# Tuning an antibody Fv against Listeria Lmo2424

Target, the Listeria protein Lmo2424 (possibly one domain of it): MRTAQKKGEDFVVFFFTPMCGSCQIASRLVDVVIEADGIQTEVAKVNLNYVPDIAQSLEITSVPALVKFKNGQPADLSYQLHDATAIFEFLYSE

Starting antibody Fv: VH: EVQLVQSGPELKKPGASVKVSCKASGYTFTDHDINWVRQAPGQGLEWMGWIIPYDGETTYADDFKGRFVFSLDTSVSTAYLQISSLKAEDTAVYYCERISVELNWGQGTLVTVSS VL: DIQVTQSPSSLSASVGDRVTITCITSTDEEIELNWYQQKPGKVPKLLISGASTLQPGVPSRFSGSGSGTDFTLTISSLQPEDVATYYCLQALGGLLTFGQGTKVEIK

Predicted structure:
């Protein structure tokens, strides 16, 4: 994640915590969405407790969360990870 | 301002049922998971499982599959733990916990099962 | 079948002593390990997440280390307010397991 930011890459991060049950469900839905279309969008899965500085700078207030990065910079944030359609629309919009 | 306020202590006989409530305030109830944790007197913490208020999905730890049921009433922002066919070994403090970026614990509910 | 073995079950130490608590898992695959403090009559408090990340407001005398299956919580100089029971927590695939706890007392 930090290395990809410094290189100016486009990527997506899925933020979770180990105690979060809904994060487990959302993580599976993310995998299903990526596999269903054969799309090679890179989604890194990051335990928020290892990156409290990033959580604060991105103003992440809830888990699970998806954050899009464009050119190494945060571009969009979603907490709407309850169904595959919402995740698909977030990953492949704009 | 996040608060989880649990119902008061319960004294029950073996074979009875109990329903512990956990009323949430200070946040959008459906946005965060509720975790249940048990602690028998003088003993350690035991994870019981979680419930997702958004859709009601549950997961129970193996030792808590059966007589232990998590439920919700989203209209009053309240999670419930129901224990049926109470046994003496169910005597414990039961905690609810909100799982978010921050962790918030209820104050605990003592359930005592005694003949 | 993830097991978490915490040791010792209790210890007694003097103010200023270095205290070490160990947590051992039966697997190293994709687990996360956290440390909690529970003072008598209080609810548990998260001290360290992800083996080594100190939570905000936690004194710097607390530290965590380890990887694989062997994890350690260290209190570099025990203080009177550190009297508590300490628990490790392992998460794997959304399933949580507490260690048995370590009761720390001042002697």
């Amino acid at each position: 994640m930090r290395t990809a930011q410094k290189k100016g890459e486009d990527f997506v991060v899925f933020f979770f915590t180990p105690m979060c049950g809904s994060c487990q469900i959302a993580s599976r839905l993310v995998d299903v969405v990526i596999e269903a279309d054969g799309i090679q969008t890179e989604v890194a899965k990051v335990n928020l407790n290892y990156v409290p500085d990033i959580a604060q700078s991105l103003e992440i207030t809830s888990v699970p969360a998806l954050v899009k990065f464009k050119n190494g910079q945060p571009a969009d944030l979603s907490y709407q990870l309850h169904d595959a359609t919402a995740i698909f629309e977030f990953l492949y919009s704009e | 301002e996040v608060q989880l306020v649990q119902s008061g202590p319960e004294l029950k006989k073996p074979g009875a049922s109990v329903k512990v409530s956990c009323k949430a305030s200070g946040y959008t109830f459906t946005d965060h998971d509720i975790n249940w944790v048990r602690q028998a007197p003088g003993q350690g913490l035991e994870w019981m499982g979680w419930i997702i208020p958004y859709d009601g999905e549950t997961t129970y730890a193996d030792d808590f599959k059966g007589r232990f049921v998590f439920s919700l009433d989203t209209s009053v922002s309240t999670a419930y733990l129901q224990i049926s066919s109470l046994k003496a070994e169910d005597t414990a403090v039961y905690y609810c916990e909100r799982i978010s970026v921050e962790l918030n614990w209820g104050q605990g509910t003592l359930v005592t099962v005694s003949s | 079948d993830i097991q978490v073995t915490q040791s010792p079950s209790s210890l007694s130490a003097s103010v200023g002593d270095r205290v070490t608590i160990t947590c051992i898992t039966s697997t190293d695959e994709e687990i996360e390990l956290n440390w909690y403090q529970q003072k008598p009559g209080k609810v548990p408090k998260l001290l360290i997440s992800g083996a080594s990340t100190l939570q905000p407001g936690v004194p710097s005398r607390f530290s965590g280390s380890g990887s694989g299956t062997d994890f350690t919580l260290t209190i570099s100089s025990l203080q009177p307010e550190d009297v508590a029971t300490y628990y490790c927590l392992q998460a794997l695939g959304g399933l949580l397991t507490f260690g048995q706890g370590t009761k720390v007392e001042i002697k």

All structures and binding outcomes here are computed, not measured. Binder residues carry VH or VL and are numbered sequentially along each chain; unprefixed residues belong to the target.

The site spans the Thr17–Cys20 loop, the helix beginning at Gly21, the Ile60–Val63 loop, His82 and the Asn47–Tyr50 stretch. Initially, VH Ile99, VH Leu103, VL Leu89 and VL Leu96 surround Met19, while VH Asp33 hydrogen-bonds to Gly21 and Ser22. The starting design is the current lead until a variant beats it.

## Trial 1: VH Ile99Thr + VH Leu103Ile + VL Leu96Asn

Is this variant a downgrade from the current lead?

Prediction: Yes, a large one. All three original side chains, in CDR-H3 and CDR-L3, touch Met19. Two become polar and the third changes its branching. The model cannot place the variant reliably, so its contacts are unknown.

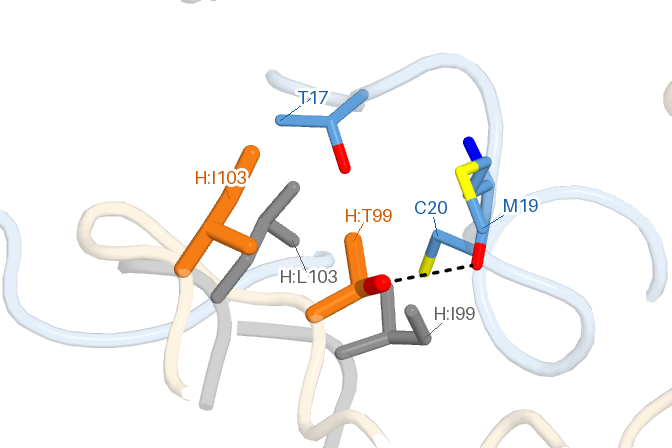
VH Ile99Thr and VH Leu103Ile near Thr17, Met19 and Cys20, with old side chains gray, new ones orange and target residues blue. In every panel, a dashed line is a polar contact in that particular model; the text goes by what most predictions agree on, which may be fewer bonds.

## Trial 2: VH His32Leu + VH Asp33Tyr + VH Tyr54Ser

Could these edits weaken the interaction?

Prediction: Yes, probably severely. VH His32 meets Ser62, VH Tyr54 meets His82, and VH Asp33 bonds to the Gly21 and Ser22 backbone. No dependable pose emerges. A helix's first turn exposes backbone NH groups, which plausibly suit a carboxylate better than a bulky ring.

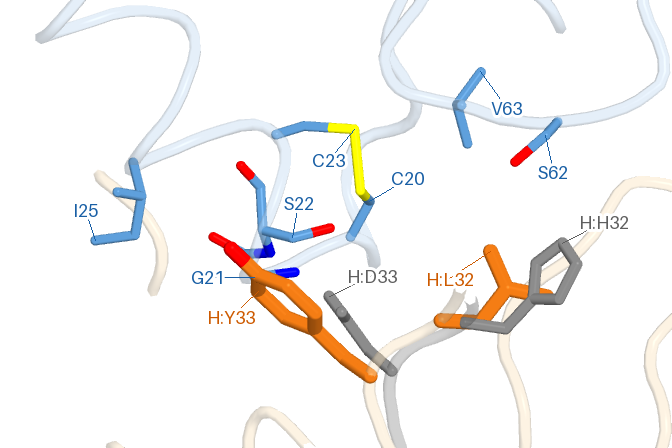
VH Asp33Tyr and VH His32Leu near Gly21, Ser22 and Ser62, overlaid on the earlier pose.

## Trial 3: VH Leu103Arg + VL Asn34Tyr + VL Leu89Met

Does binding get worse or better here?

Prediction: Much worse, most likely. Both leucines flank Met19, whereas VL Asn34 has no lasting target contact. The variant's placement is uncertain, but adding charge and bulk beside a nonpolar methionine could be costly.

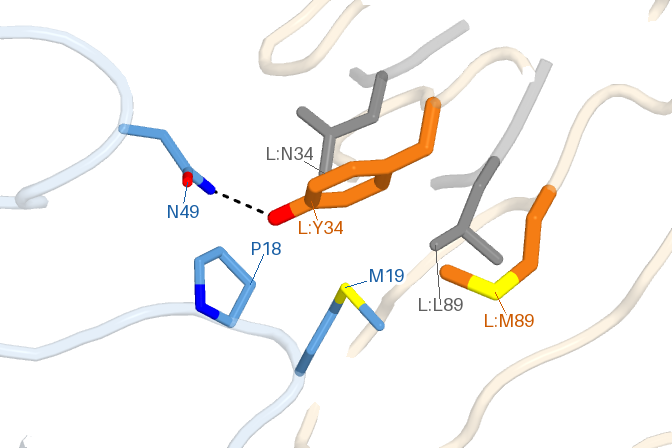
VL Asn34Tyr and VL Leu89Met near Pro18, Met19 and Asn49.

## Trial 4: VH Ile52Val + VH Tyr54Asn + VH Ile99Leu

Should this combination count as a downgrade?

Prediction: Yes, a steep one. The CDR-H2 edits shrink the side chains meeting Ser22 and His82, and VH Ile99Leu reshapes a Met19 contact. With no trustworthy pose, the loss cannot be traced to one edit.

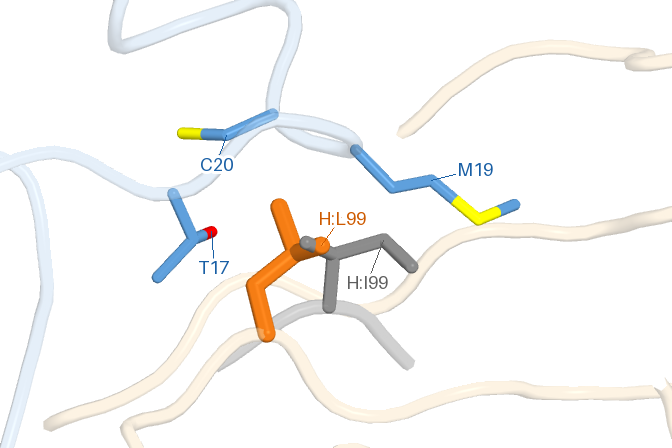
VH Ile99Leu near Thr17, Met19 and Cys20.

## Trial 5: VH Asp31Asn + VH Val101Leu + VL Asn34Ser

Might these substitutions loosen the complex?

Prediction: Yes, probably a great deal. VH Val101 lies against Ile60, Thr61 and Ser62, VH Asp31 only grazes Ser62, and VL Asn34 lacks a regular partner. Leucine may fit that loop poorly, though the pose is too uncertain to tell.

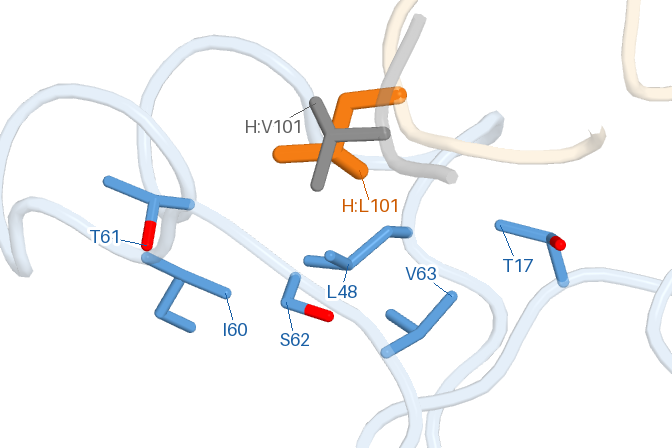
VH Val101Leu near Ile60, Thr61 and Ser62.

## Trial 6: VH Glu97Gln + VH Ser100Gly + VH Val101Lys

Is binding worse or better with this CDR-H3?

Prediction: Worse, most likely. VH positions 97 and 100 lose their faint contacts with Met19 and Thr61–Ser62, respectively. VH Lys101 keeps only Thr61 of valine's partners, suggesting that a compact side chain fits better. VH Ile99 also leaves Met19, although VH Glu57 settles against Ile25.

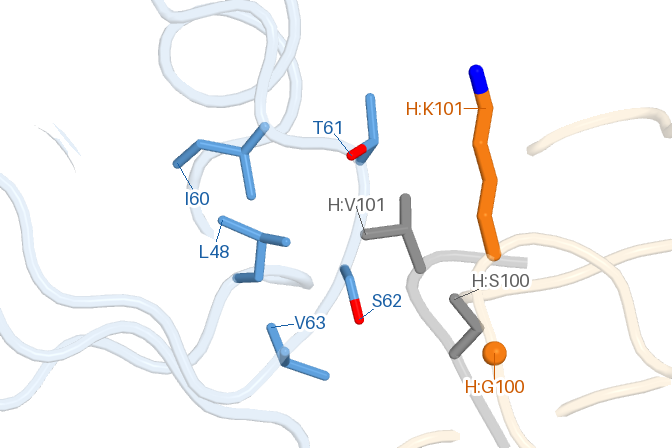
VH Val101Lys and VH Ser100Gly near Ile60, Thr61 and Ser62.

## Trial 7: VH Asp31Asn + VH Ile52Lys + VL Leu89Ala

Is this a step down from the current lead?

Prediction: Yes, a big step. Lysine puts a charge where VH Ile52 meets Ser22, alanine removes most of a side chain touching Met19, and VH position 31 loses its charge near Ser62. Any of these could matter, and no reliable pose separates them.

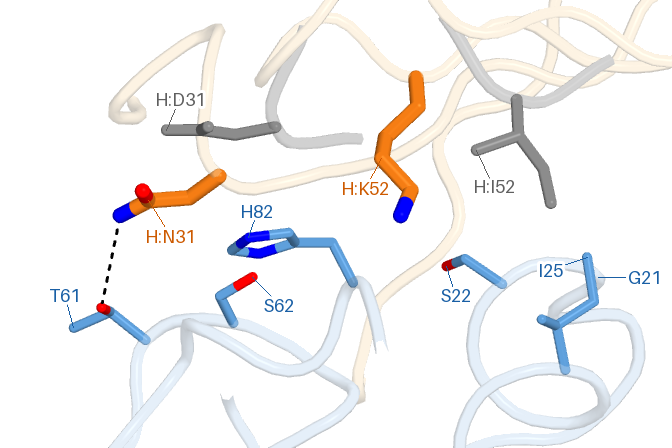
VH Ile52Lys and VH Asp31Asn near Ser22, Ile25 and Ser62.

## Trial 8: VH His32Asp + VH Ile99Thr + VL Thr53Ile

Could this trio weaken binding?

Prediction: Yes, probably sharply. The original residues touch Ser62, Met19 and Pro52, respectively. The edits add an acid in CDR-H1, polarity in CDR-H3 and nonpolar surface in CDR-L2. The resulting pose is unresolved, so contacts offer no explanation.

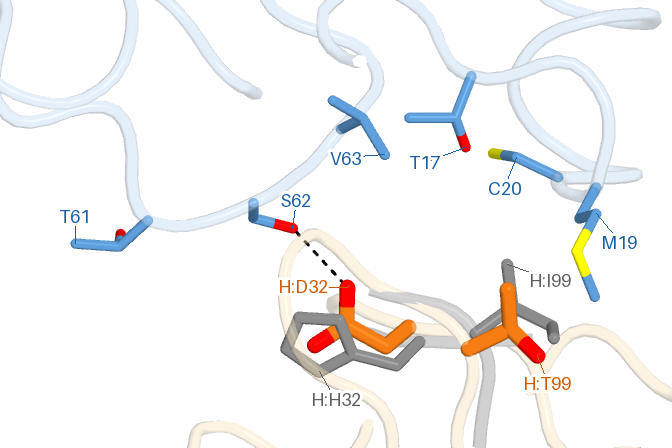
VH Ile99Thr and VH His32Asp near Met19, Cys20 and Ser62.

## Trial 9: VH Tyr54Leu + VH Ile99Thr + VL Leu96Arg

Do these edits make binding worse or better?

Prediction: Most likely neither. VH Leu54 still meets His82, and VH Thr99 still meets Met19. VL Arg96 keeps leucine's Met19 contact and adds a hydrogen bond to its backbone, which may offset losses elsewhere. Threonine is therefore tolerable at VH position 99 in some company. The starting design remains the current lead.

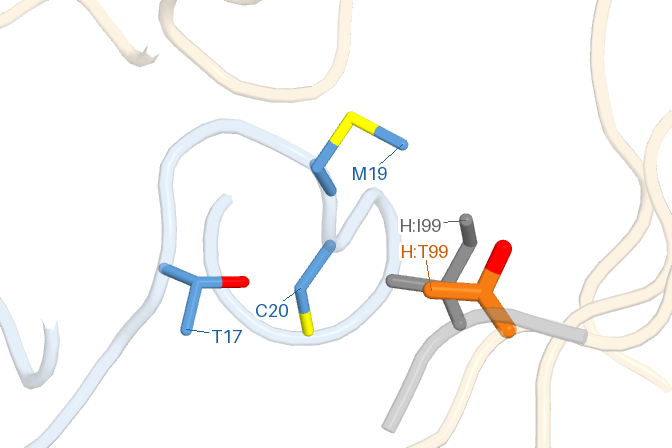
VH Ile99Thr near Thr17, Met19 and Cys20.

## Trial 10: VH Glu57Leu + VH Ile99Asp

Is this pair a downgrade?

Prediction: Yes, a severe one. VH Glu57 only brushes Ile25, whereas VH Ile99 rests on Met19. No credible pose results. Burying a carboxylate against methionine is the likelier problem, although neither edit is tested alone.

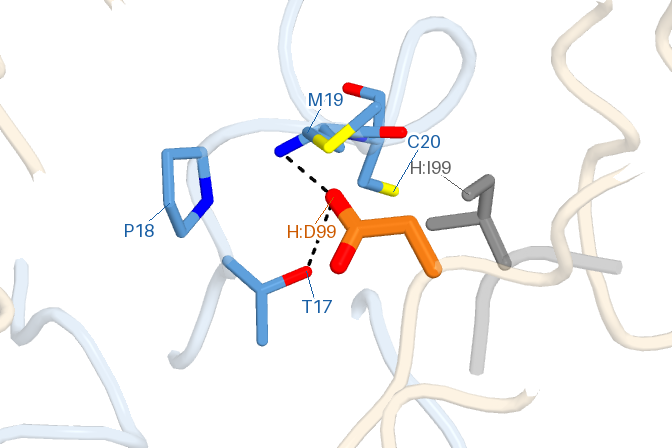
VH Ile99Asp near Pro18, Met19 and Cys20.

## Trial 11: VH Asp33Asn + VL Gly50Leu + VL Gly93Gln

Might this variant hold the target more weakly?

Prediction: Yes, probably far more weakly. Asparagine removes the charge facing Gly21 and Ser22. The glycines, which skim Tyr50 and Gln24, gain side chains that may crowd the interface or strain their loops. The uncertain placement leaves both explanations open.

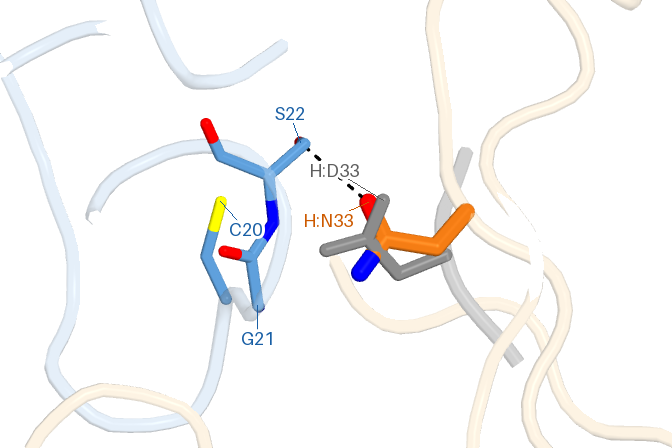
VH Asp33Asn near Cys20, Gly21 and Ser22.

## Trial 12: VH Ser100Asp + VL Thr53Pro + VL Gln55Arg

Does this set leave binding worse or better?

Prediction: Better, most likely. VH Ser100 hardly reaches Thr61 and Ser62, but aspartate sits against Ser62 and hydrogen-bonds to it and to the Val63 backbone. VL position 53 trades its Pro52 contact for a light touch on Asn49, which VL Arg55 now also grazes. The new hydrogen bonds plausibly explain the gain, though the edits arrive together. All three carry forward into the current lead.

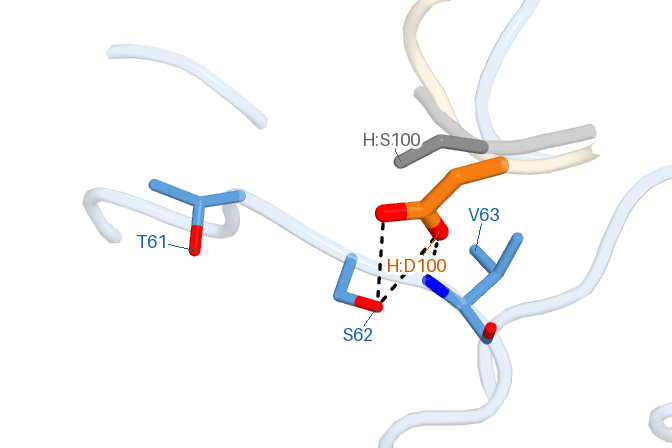
VH Ser100Asp near Thr61, Ser62 and Val63.

## Trial 13: VH Ile52Phe + VH Glu57Val

Should this CDR-H2 count as a downgrade?

Prediction: No, an upgrade. Where VH Ile52 meets only Ser22, phenylalanine also reaches Ile25 and His82. Valine keeps the Ile25 contact that VH Glu57 makes in the current lead, without the charge, and VH Trp50 joins in. A fuller nonpolar cover over Ile25 probably helps. Both edits join the current lead.

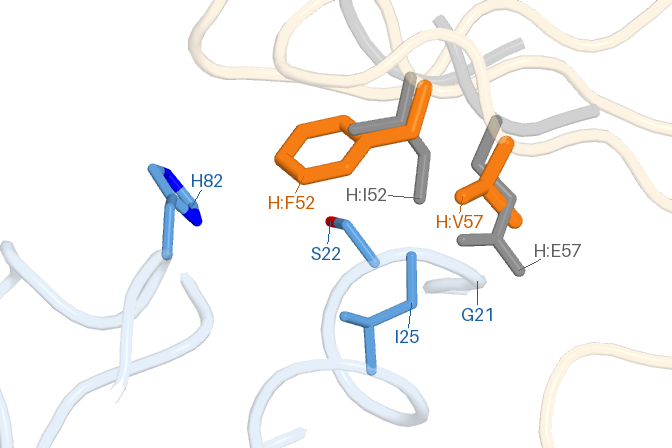
VH Ile52Phe and VH Glu57Val near Ser22, Ile25 and His82.

## Trial 14: VH Asp33Ser + VH Phe52Asp + VL Glu32Val

Could these edits weaken the interaction?

Prediction: Yes, probably drastically. They remove the carboxylate at Gly21 and Ser22, the ring over Ile25, and the VL Glu32 side chain, which by now touches Pro18 and hydrogen-bonds to Asn47 and Asn49. No firm pose remains, perhaps because several anchors go at once.

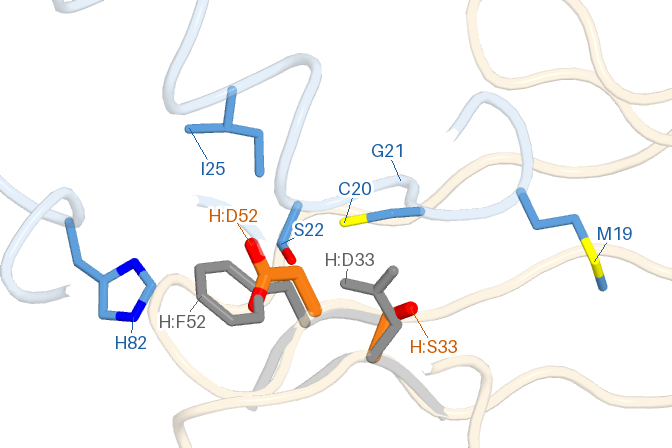
VH Asp33Ser and VH Phe52Asp near Gly21, Ser22 and Ile25, overlaid on the earlier pose.

## Trial 15: VL Glu32Tyr + VL Pro53Leu

Is binding worse or better with this light chain?

Prediction: Much worse, most likely, and the pose is undetermined. VL Pro53 has no persistent contact in the current lead, so suspicion falls on VL Glu32Tyr. A bulky ring may be unable to reproduce glutamate's bonds to the Asn47 and Asn49 amides.

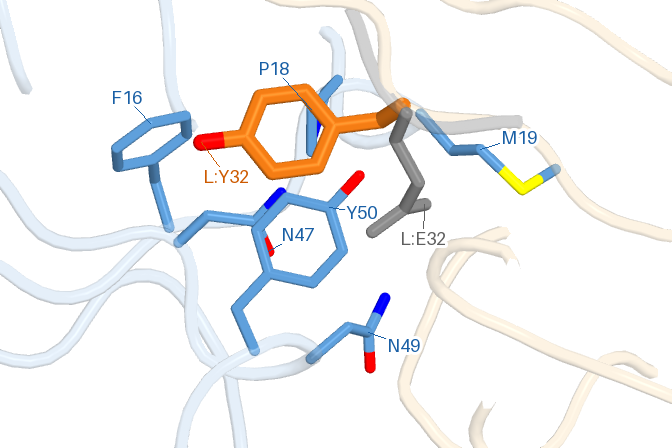
VL Glu32Tyr near Pro18, Asn47 and Asn49, overlaid on the earlier pose.

## Trial 16: VH Asp33Glu + VH Phe52His + VL Gly94Leu

Is this variant a step down?

Prediction: Yes, a large one. VH Glu33 preserves the bonds to Gly21 and Ser22, but VH His52 keeps only His82. VL Leu94 exchanges glycine's backbone bond to Pro18 for contacts with Gly21, Gln24 and Ile25. The pose shifts, and VH Asp100 loses Ser62 and Val63. The longer side chains may displace the binder, and new contacts from VH Asp31 and VH His32 apparently fail to compensate.

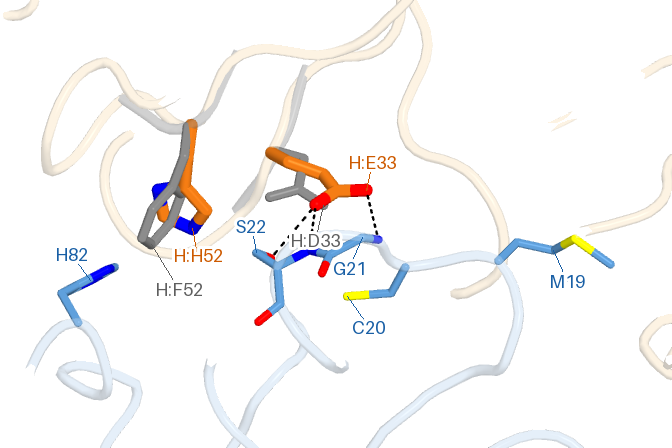
VH Asp33Glu and VH Phe52His near Gly21, Ser22 and His82, with the old binder overlaid on the new pose.

## Trial 17: VH Ile99Thr + VH Leu103Ile + VL Leu96Asn

Could these edits weaken the current lead's binding?

Prediction: Unlikely; they should strengthen it. VH Thr99 and VL Asn96 stay against Met19, while VH Ile103 disengages. VH Asn35 now touches Met19 and hydrogen-bonds to its backbone, and VH His32 takes over the Cys20 contact from VH position 99. VL Glu32 loses Asn49, and VH Val101 loses Val63.

All three edits enter the current lead. The same set fares far worse in trial 1; perhaps the intervening edits steady the pose enough for Met19 to settle among more polar neighbors.

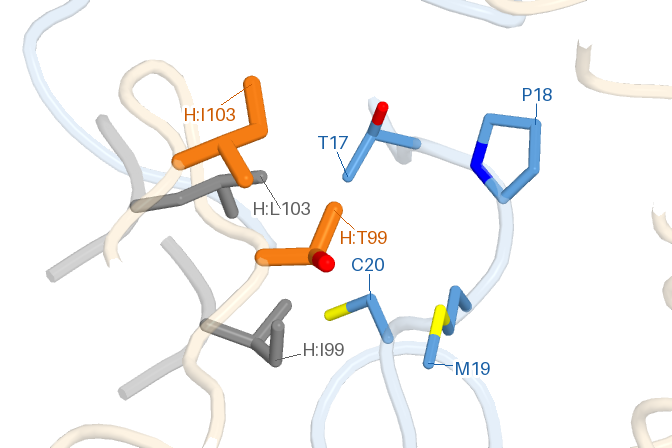
VH Ile99Thr and VH Leu103Ile near Pro18, Met19 and Cys20.

## Trial 18: VH Asp33Asn + VH Asn35Trp + VL Pro53Lys

Does this combination make binding worse or better?

Prediction: Much worse, most likely. VH Asn33 keeps a bond to Ser22 but loses those to the helix backbone. VH Trp35 touches Met19 without asparagine's backbone bond. VL Lys53 retains Tyr50 but not Asn49, both of which proline contacts by this stage. Despite small gains elsewhere, VH Phe52 also leaves Ile25. The lost backbone bonds are a plausible cause.

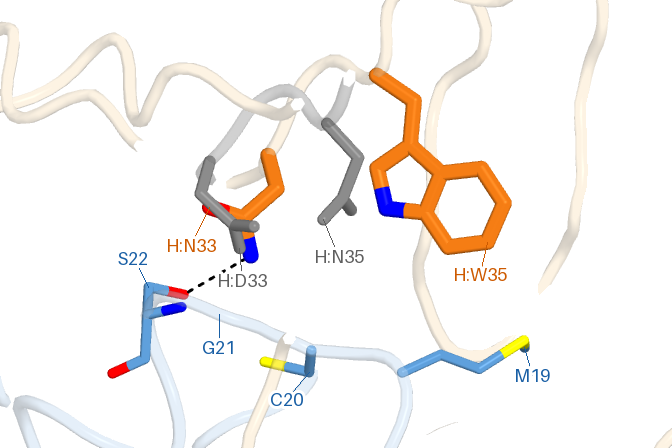
VH Asp33Asn and VH Asn35Trp near Met19, Gly21 and Ser22.

## The final design

The best design comes from trial 17 and is predicted to bind far better than the start, with a confidently modelled interface. It carries VH Ile52Phe + VH Glu57Val + VH Ile99Thr + VH Ser100Asp + VH Leu103Ile + VL Thr53Pro + VL Gln55Arg + VL Leu96Asn.

Final sequence: VH: EVQLVQSGPELKKPGASVKVSCKASGYTFTDHDINWVRQAPGQGLEWMGWIFPYDGVTTYADDFKGRFVFSLDTSVSTAYLQISSLKAEDTAVYYCERTDVEINWGQGTLVTVSS VL: DIQVTQSPSSLSASVGDRVTITCITSTDEEIELNWYQQKPGKVPKLLISGASPLRPGVPSRFSGSGSGTDFTLTISSLQPEDVATYYCLQALGGLNTFGQGTKVEIK

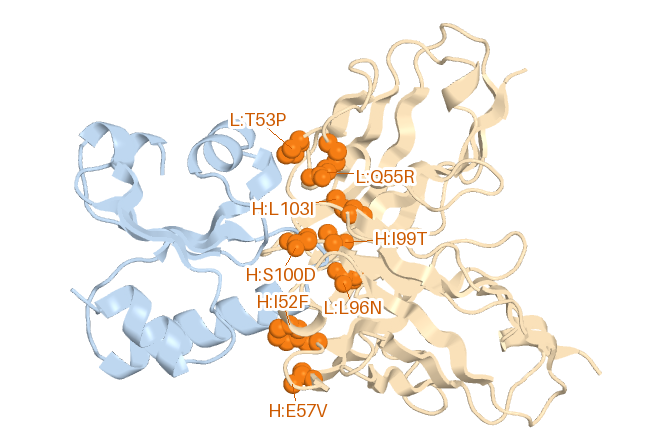
The final complex, with the target pale blue, the binder pale orange and side chains that differ from the start as orange spheres.

## What Lmo2424 wants from a binder

The predictions favor three acidic anchors: VH Asp33 at the Gly21–Ser22 backbone, VH Asp100 at Ser62 and Val63, and VL Glu32 at Asn47. They favor aromatic cover for Ile25 from VH Trp50 and VH Phe52, and compact VH Val101 against Thr61 and Ser62.

Met19 appears to want close neighbors that need not all be nonpolar: VL Leu89, VH Thr99 and VL Asn96, with VH Asn35 bonding to its backbone. In the final model, VL Ser49 and VL Arg55 hydrogen-bond to Asn49, while VL Pro53 rests against Asn49 and Tyr50.

The predictions disfavor replacing VH Asp33 or VL Glu32, putting small or polar residues at VH position 52, lengthening VH Val101, placing aspartate at VH position 99, and enlarging the light-chain loop glycines. Because every trial combines edits, these preferences are inferences, and an edit set that loses on one background can win on another.